The target is nucleoside 2-deoxyribosyltransferase from Pseudomonadota.

Target sequence: MFEIVEAGKGFYLASRASIPERSAQWRHLRDEKGWNIISTWIDEAGAGETACFGELWSRIKGEISGASCLLLYVEPDDFPLKGALVEVGLAMGEGIPIYVAAPGITLEGLTMRPLGSWVIHPTVTVFQSLDDALEAAAKHPGVRKVI

Starting minibinder sequence: SEEKIYKKLEKVLKKAKKDFGLVVTPSAKKRIEKLVNAALRKAKKAKDPEKKVKIIVQAANRLLNIAHSSPKNKKKSGELIKKYRKEFKEALKQ

Structure prediction before any mutation:
């Protein structure tokens, strides 16, 4: 049964924007697999340039503020994280769950290198796979559409 | 029938595109227009009525998310979100 979800209740996907094939995968999950990804940057991703970065970051703030959760996807080659950490900070400020999909990344030391001590925050959960992070996100309202 | 549901959803989506364009930011208006026009074309080409419904419902949800995140007039956008969520849900009951 198809469902009209409460506006803004999907999940915000944060990921390195400069890799076009990765953004295409996010669009595939949204368009073909029924994941309610509310991030609009995935339709613009590629060159990393927008006509107006101020508009982009205002838009991102609005998208995160209403989301059911944030999912950060990071691979070993994505460090250092830049804009994605700002998005995590916005989600932490909103008090929504943060799920980190970190395949191939081993967290070490008191500061949880290479992600950072921020992953110890009570709203953050780290997974070794995208599928596990998606499964956790799917427990929240609006994240998984019936297809 | 799913073909009847699709036709009703399509009509509601077109009306929503027009109304939300008046209450969202200029950049959000452009994104909504691109989103809806692409969905209408894709749904028209689909052979399976259930797939047509899926395409339009996905576009409806994305439209409502954009309106929620990028209002020019927060009060009017919120009112339209409630109105159109109800209309889309009613169309699905066909």
């Amino acid at each position: 049964m198809f469902e009209i979800v409460e506006a803004g209740k999907g999940f915000y996907l944060a990921s390195r924007a400069s890799i076009p094939e990765r953004s295409a995968q996010w669009r595939h999950l949204r368009d073909e697999k029924g994941w309610n990804i509310i991030s609009t940057w995935i339709d613009e991703a590629g060159a990393g340039e927008t006509a107006c970065f101020g508009e982009l970051w205002s838009r991102i703030k609005g998208e995160i503020s209403g989301a059911s959760c944030l999912l950060l996807y990071v691979e070993p080659d994505d460090f250092p994280l830049k804009g994605a950490l700002v998005e995590v900070g916005l989600a932490m400020g909103e008090g929504i769950p943060i799920y980190v999909a970190a395949p191939g990344i081993t967290l070490e030391g008191l500061t949880m290198r290479p992600l950072g001590s921020w992953v110890i925050h009570p709203t953050v959960t780290v997974f070794q796979s995208l599928d596990d992070a998606l499964e956790a996100a799917a427990k929240h309202p609006g994240v998984r559409k019936v297809i | 029938s799913e073909e009847k549901i699709y036709k009703k959803l399509e009509k509601v989506l077109k009306k929503a595109k027009k109304d939300f364009g008046l209450v969202v930011t200029p950049s959000a208006k452009k994104r909504i227009e691109k989103l809806v026009n692409a969905a209408l074309r894709k749904a028209k080409k689909a052979k399976d009525p259930e797939k047509k419904v899926k395409i339009i419902v996905q576009a409806a949800n994305r439209l409502l998310n954009i309106a929620h995140s990028s209002p020019k007039n927060k009060k009017k956008s919120g009112e339209l979100i409630k109105k159109y969520r109800k209309e889309f849900k009613e169309a699905l009951k066909q």

All structures and binding effects described here are computed predictions, not laboratory measurements.

The first step makes the replacements L64F/S69T in helix 3 of the binder, where L64 grazes target I4 and A7, and S69 rests against target E63. Computed binding goes down sharply. The model cannot place the variant reliably. Both side chains grow, so crowding is plausible, though either could be responsible.

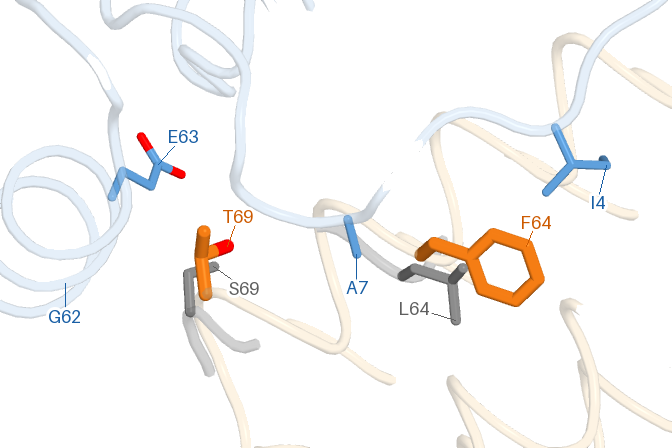
L64F/S69T near target I4, A7, G62 and E63, with old side chains in gray, new ones in orange and target residues in blue. Dashes in these pictures mark polar contacts in a single prediction; a bond that most other predictions lack is treated as absent in the text.

Again from the starting sequence, the next step is K42R/F88E. Binder K42, in helix 2, has no lasting target contact, while F88, in helix 4, lies against target I4. The calculation strongly disfavors the pair. No dependable complex emerges, and the likelier cause is the charged glutamate taking over a hydrophobic contact.

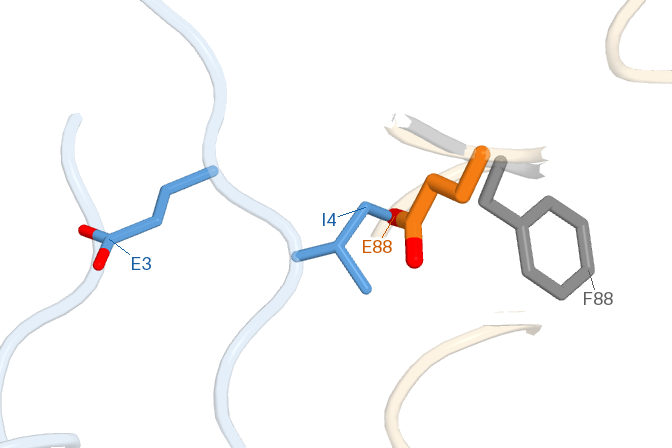
F88E beside target E3 and I4, with the variant overlaid on the earlier design's pose.

V57W/N65L alters binder V57, which touches target F2, and N65, which hydrogen-bonds to target N36 and the G8 backbone while contacting I38. Predicted binding is greatly reduced. The binding mode becomes uncertain: tryptophan may be too large, and leucine cannot make the side-chain hydrogen bonds of asparagine.

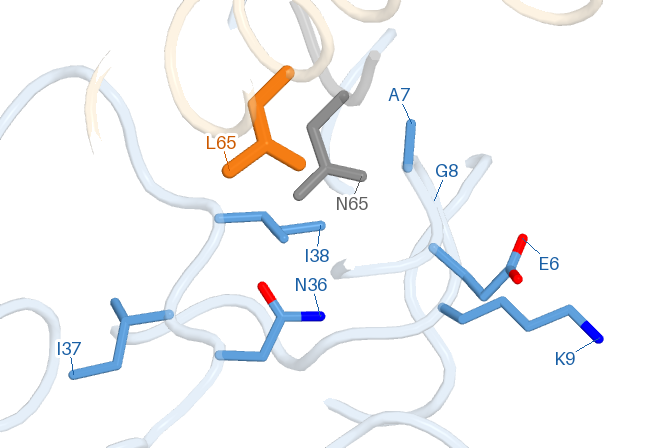
N65L with target E6 through K9 and N36 through I38.

In E2L/N61Q, binder E2 of helix 1 has no persistent target contact, and N61 of helix 3 hydrogen-bonds to the backbone of target E3 and V5. Computed binding goes up substantially, and this variant becomes the parent sequence. Q61 keeps the V5 bond and packs against target V5, N36 and K145, while L2 brushes target F2. Binder K54 also gains contact with target E32, and V57 with I4. Glutamine's longer reach may help, but its contribution cannot be separated from that of L2.

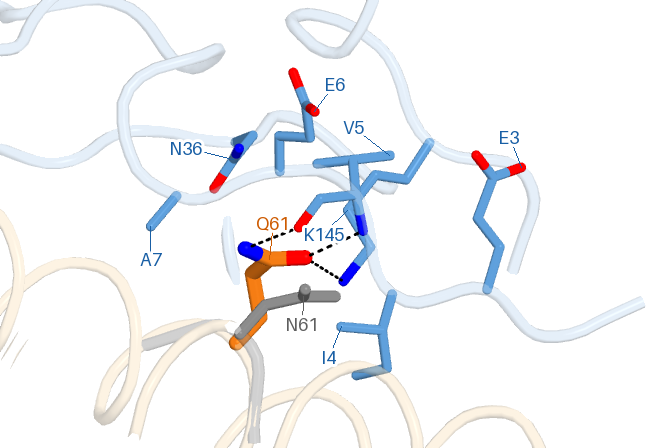
N61Q with target E3 through A7, N36 and K145.

K54Q/R62D changes two charges in helix 3. Binder K54 contacts target F2 and I147 and forms a salt bridge with E32; R62 pairs with target D43 but lies against the like-charged R30. Predicted binding is essentially unchanged, so the parent sequence stays. Q54 retains only I147, and D62 bridges to target R30 and K145 while approaching the acidic D31. In this patch of mixed charge, reversal seems to trade one set of attractions and repulsions for another.

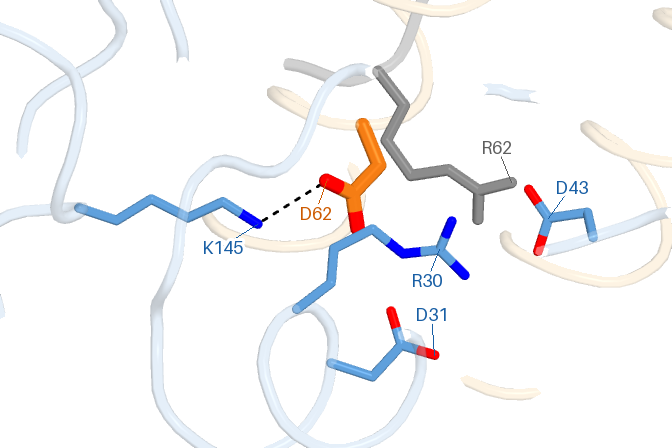
R62D among target R30, D31, D43 and K145.

The following step, K54I/Q61R, removes the same lysine along with the glutamine bonded to the target V5 backbone. By the model, the variant is far less likely to bind. I54 keeps target F2 and I147 but loses E32, while R61 bonds to the target E3 backbone instead and lies against K145. Since the preceding step tolerates losing K54, suspicion falls on the long, positive arginine beside a target lysine.

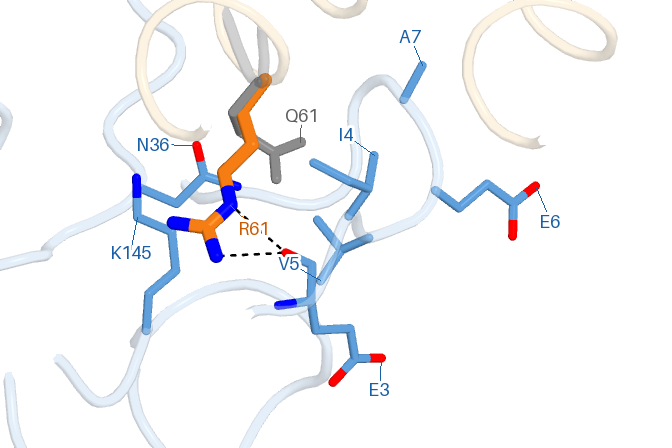
Q61R with target E3 through A7, N36 and K145.

N65Y/R85H replaces binder N65, the partner of target N36 and I38, and R85 of helix 4, which lies along target I4 to E6 and bonds to the I4 and V5 backbone. The pair is predicted to diminish binding and is not kept. Y65 contacts target A7 and I38 and reaches the K9 backbone, but gives up N36. H85 preserves most of arginine's contacts except the V5 bond, so the missing N36 bond is a reasonable explanation.

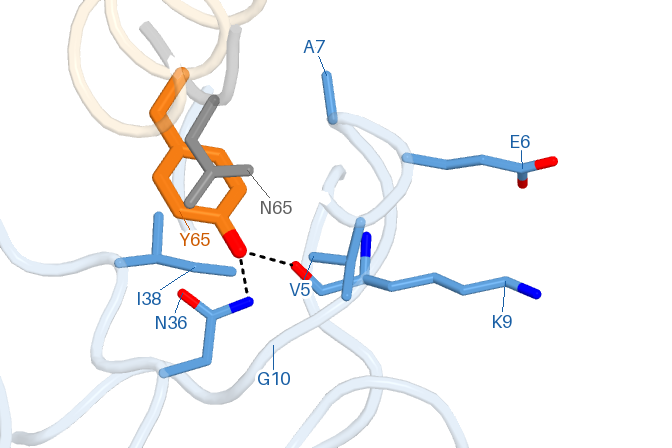
N65Y with target V5 through A7, K9, G10, N36 and I38.

Q61N/S69A shortens the binder glutamine that touches target V5, N36 and K145, and trims the serine beside target E63. Computed binding holds about level, leaving the parent sequence in place. N61 regains the target E3 backbone bond and keeps V5, while A69 sits against target G62 and E63. Either amide apparently serves at 61, which cautions against crediting the earlier gain to glutamine alone.

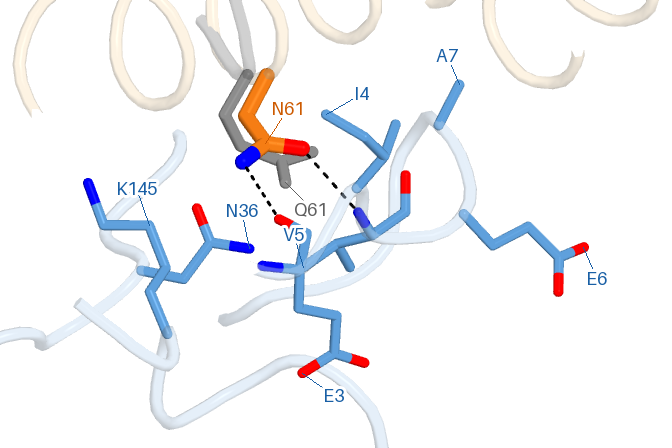
Q61N with target E3 through A7, N36 and K145.

With E50A/N65I, the binder gives up E50, which touches target F2, and the asparagine bonded to target N36. Predicted binding falls steeply. The model finds no convincing arrangement. Branched, nonpolar isoleucine is probably a poor substitute for the amide, although E50A may contribute.

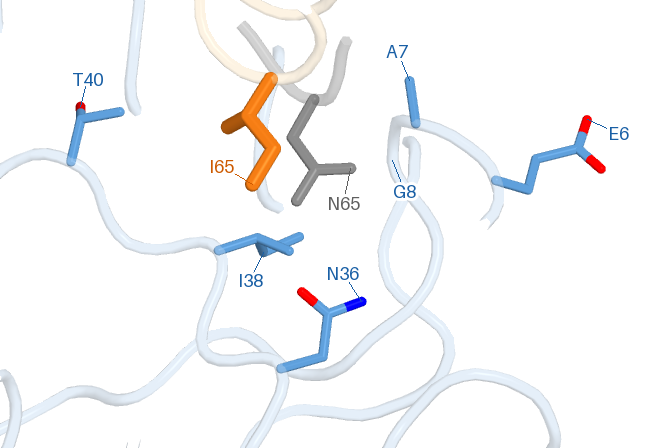
N65I with target E6 through G8, N36, I38 and T40.

Q61R/R62F changes neighboring binder residues, one bonded to the target V5 backbone and the other lying between target R30 and D43. This combination is heavily disfavored by the calculation. Its placement is unreliable; arginine may again fit badly at 61, and phenylalanine offers no charge to a charged patch.

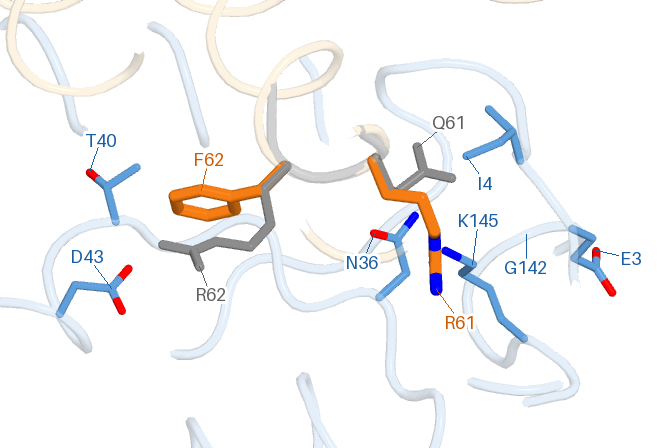
Q61R/R62F overlaid on the earlier design's pose, with target E3, I4, N36, T40, D43, G142 and K145.

L64E/N65L exchanges the binder's light contact with target I4 and A7 for an acid, and its partner for target N36 and I38 for a leucine. The model rates the variant much less likely to bind. With no trustworthy complex to inspect, one can only infer that a charge beside nonpolar residues, the lost hydrogen bond, or both are costly.

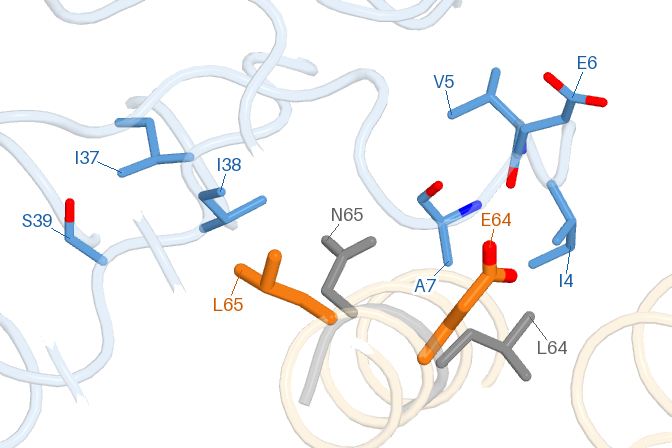
L64E/N65L overlaid on the earlier design's pose, with target I4 through A7 and I37 through S39.

In R31E/N65T, binder R31 of helix 2 forms a salt bridge with target E55 and lies against R59, while N65 bonds to target N36. Computed binding drops markedly. The docking is again uncertain. Glutamate could repel target E55, and threonine, though polar, may be too short to stand in for asparagine.

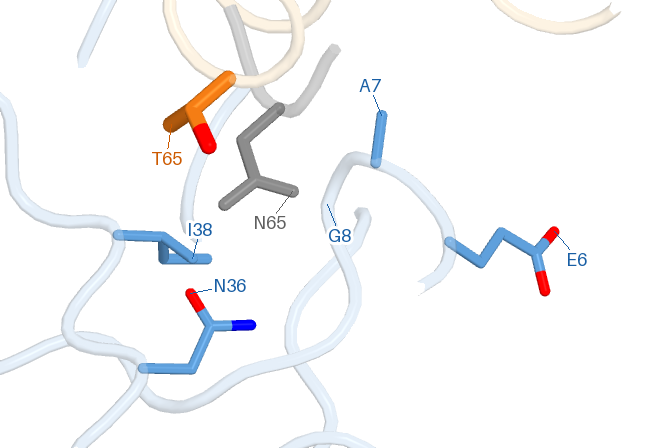
N65T with target E6 through G8, N36 and I38.

K51R/I66V makes conservative replacements in helix 3, where K51 has no stable target partner and I66 leans on target T40. Predicted binding is improved, and the variant becomes the parent sequence. R51 forms a salt bridge with target E32, V66 only skims T40, and binder R31 now contacts T40. The added charge pair is a plausible cause, though the smaller valine may also let the helices settle closer.

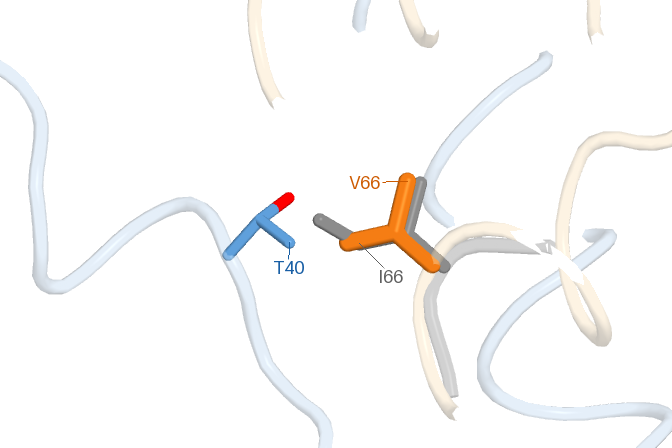
I66V beside target T40.

Q61M/R85M removes binder side chains that hydrogen-bond to the target backbone, Q61 at V5 and R85 at I4 and V5. The calculation disfavors this by a wide margin. M61 packs against target I4, V5 and K145, and M85 against I4 alone; those backbone bonds vanish, as does the bond from binder N65 to target N36. Packing seems unable to offset the combined loss.

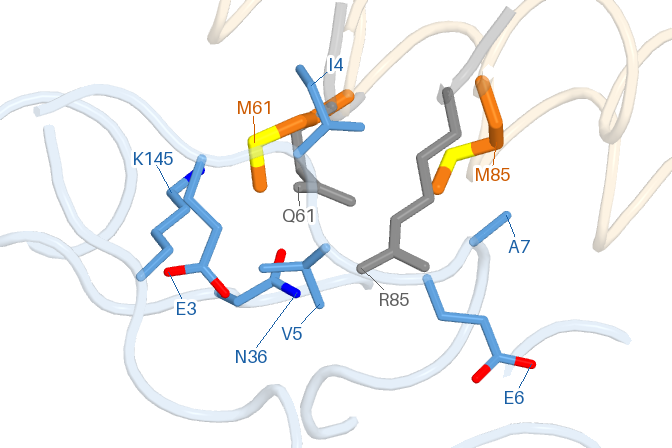
Q61M/R85M with target E3 through A7, N36 and K145.

Q58N/R85L shortens binder Q58, which bonds to target K145 and the R30 backbone, and replaces the arginine lying along target I4 to E6. The pair is predicted to boost binding and is adopted as the parent sequence. N58 hydrogen-bonds to target D31, L85 packs against I4 and E6, and binder L64 now rests on target A7. Neither replacement is isolated, but the backbone bonds from 85 appear dispensable here, suggesting that the preceding loss owes more to position 61.

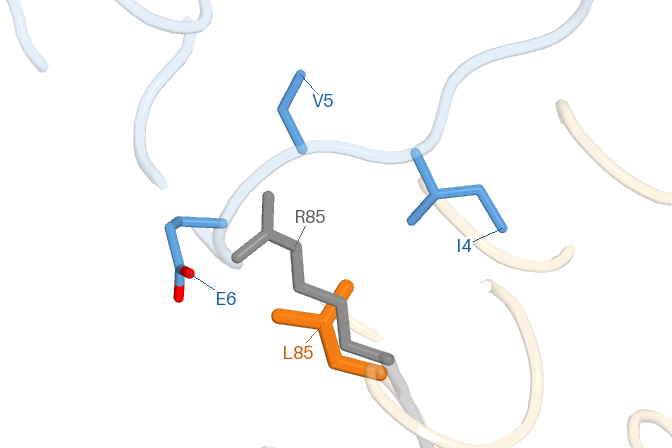
R85L beside target I4, V5 and E6.

S27G/S69A trims two binder serines: S27 in helix 2, bonded to target E55, and S69, beside target E63. Predicted binding stays about the same, and the parent sequence is retained. G27 hardly reaches E55, while A69 contacts target G62 and E63. Neither hydroxyl appears essential.

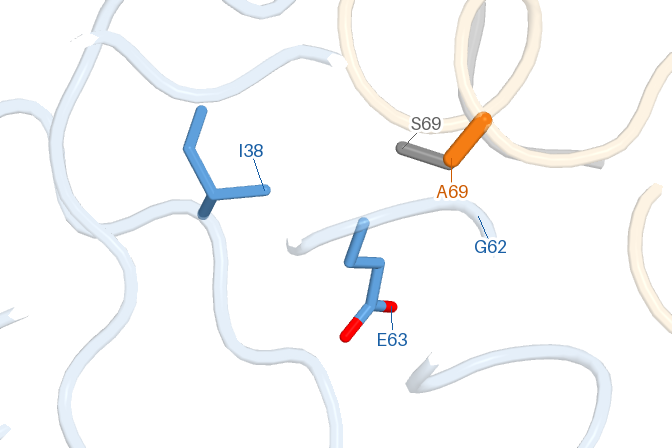
S69A with target I38, G62 and E63.

The best design carries E2L/K51R/Q58N/N61Q/I66V/R85L. It is far more likely to bind than the starting sequence, by the model, and its interface is confidently predicted.

Final sequence: SLEKIYKKLEKVLKKAKKDFGLVVTPSAKKRIEKLVNAALRKAKKAKDPERKVKIIVNAAQRLLNVAHSSPKNKKKSGELIKKYLKEFKEALKQ

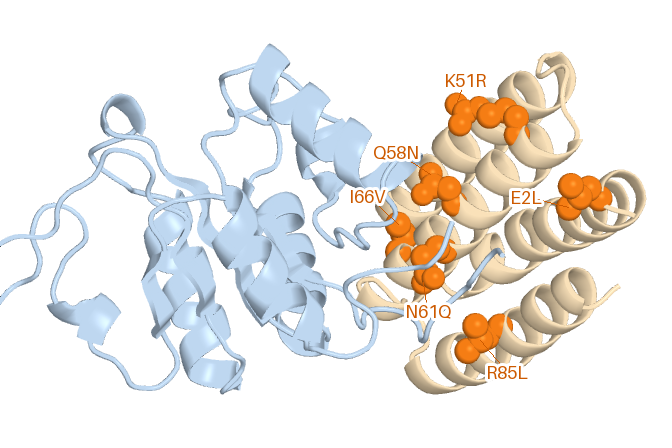
The final complex, with the target in pale blue, the binder in pale orange and side chains that differ from the start as orange spheres.

The predictions favor a binder whose helices 3 and 4 grip the target's N-terminal loop. Amides at binder positions 61 and 65 appear central: glutamine or asparagine at 61 for the target V5 backbone, and asparagine at 65 for target N36 and the G8 backbone. Around them, binder V53, V57, L64, L85, F88 and L92 provide hydrophobic cover for target F2, I4 and A7. The favored design also offers arginine at 51 to target E32, asparagine at 58 to D31, and arginine at 31 to E55. Position 62 tolerates either charge, and 69 accepts serine or alanine.

The calculations argue against arginine or methionine at binder position 61, any tested departure from N65, acids at 31, 64 or 88, and large aromatic residues at 57, 62 or 64. Because every step pairs replacements, the recurring patterns at 61 and 65 are the firmest of these inferences.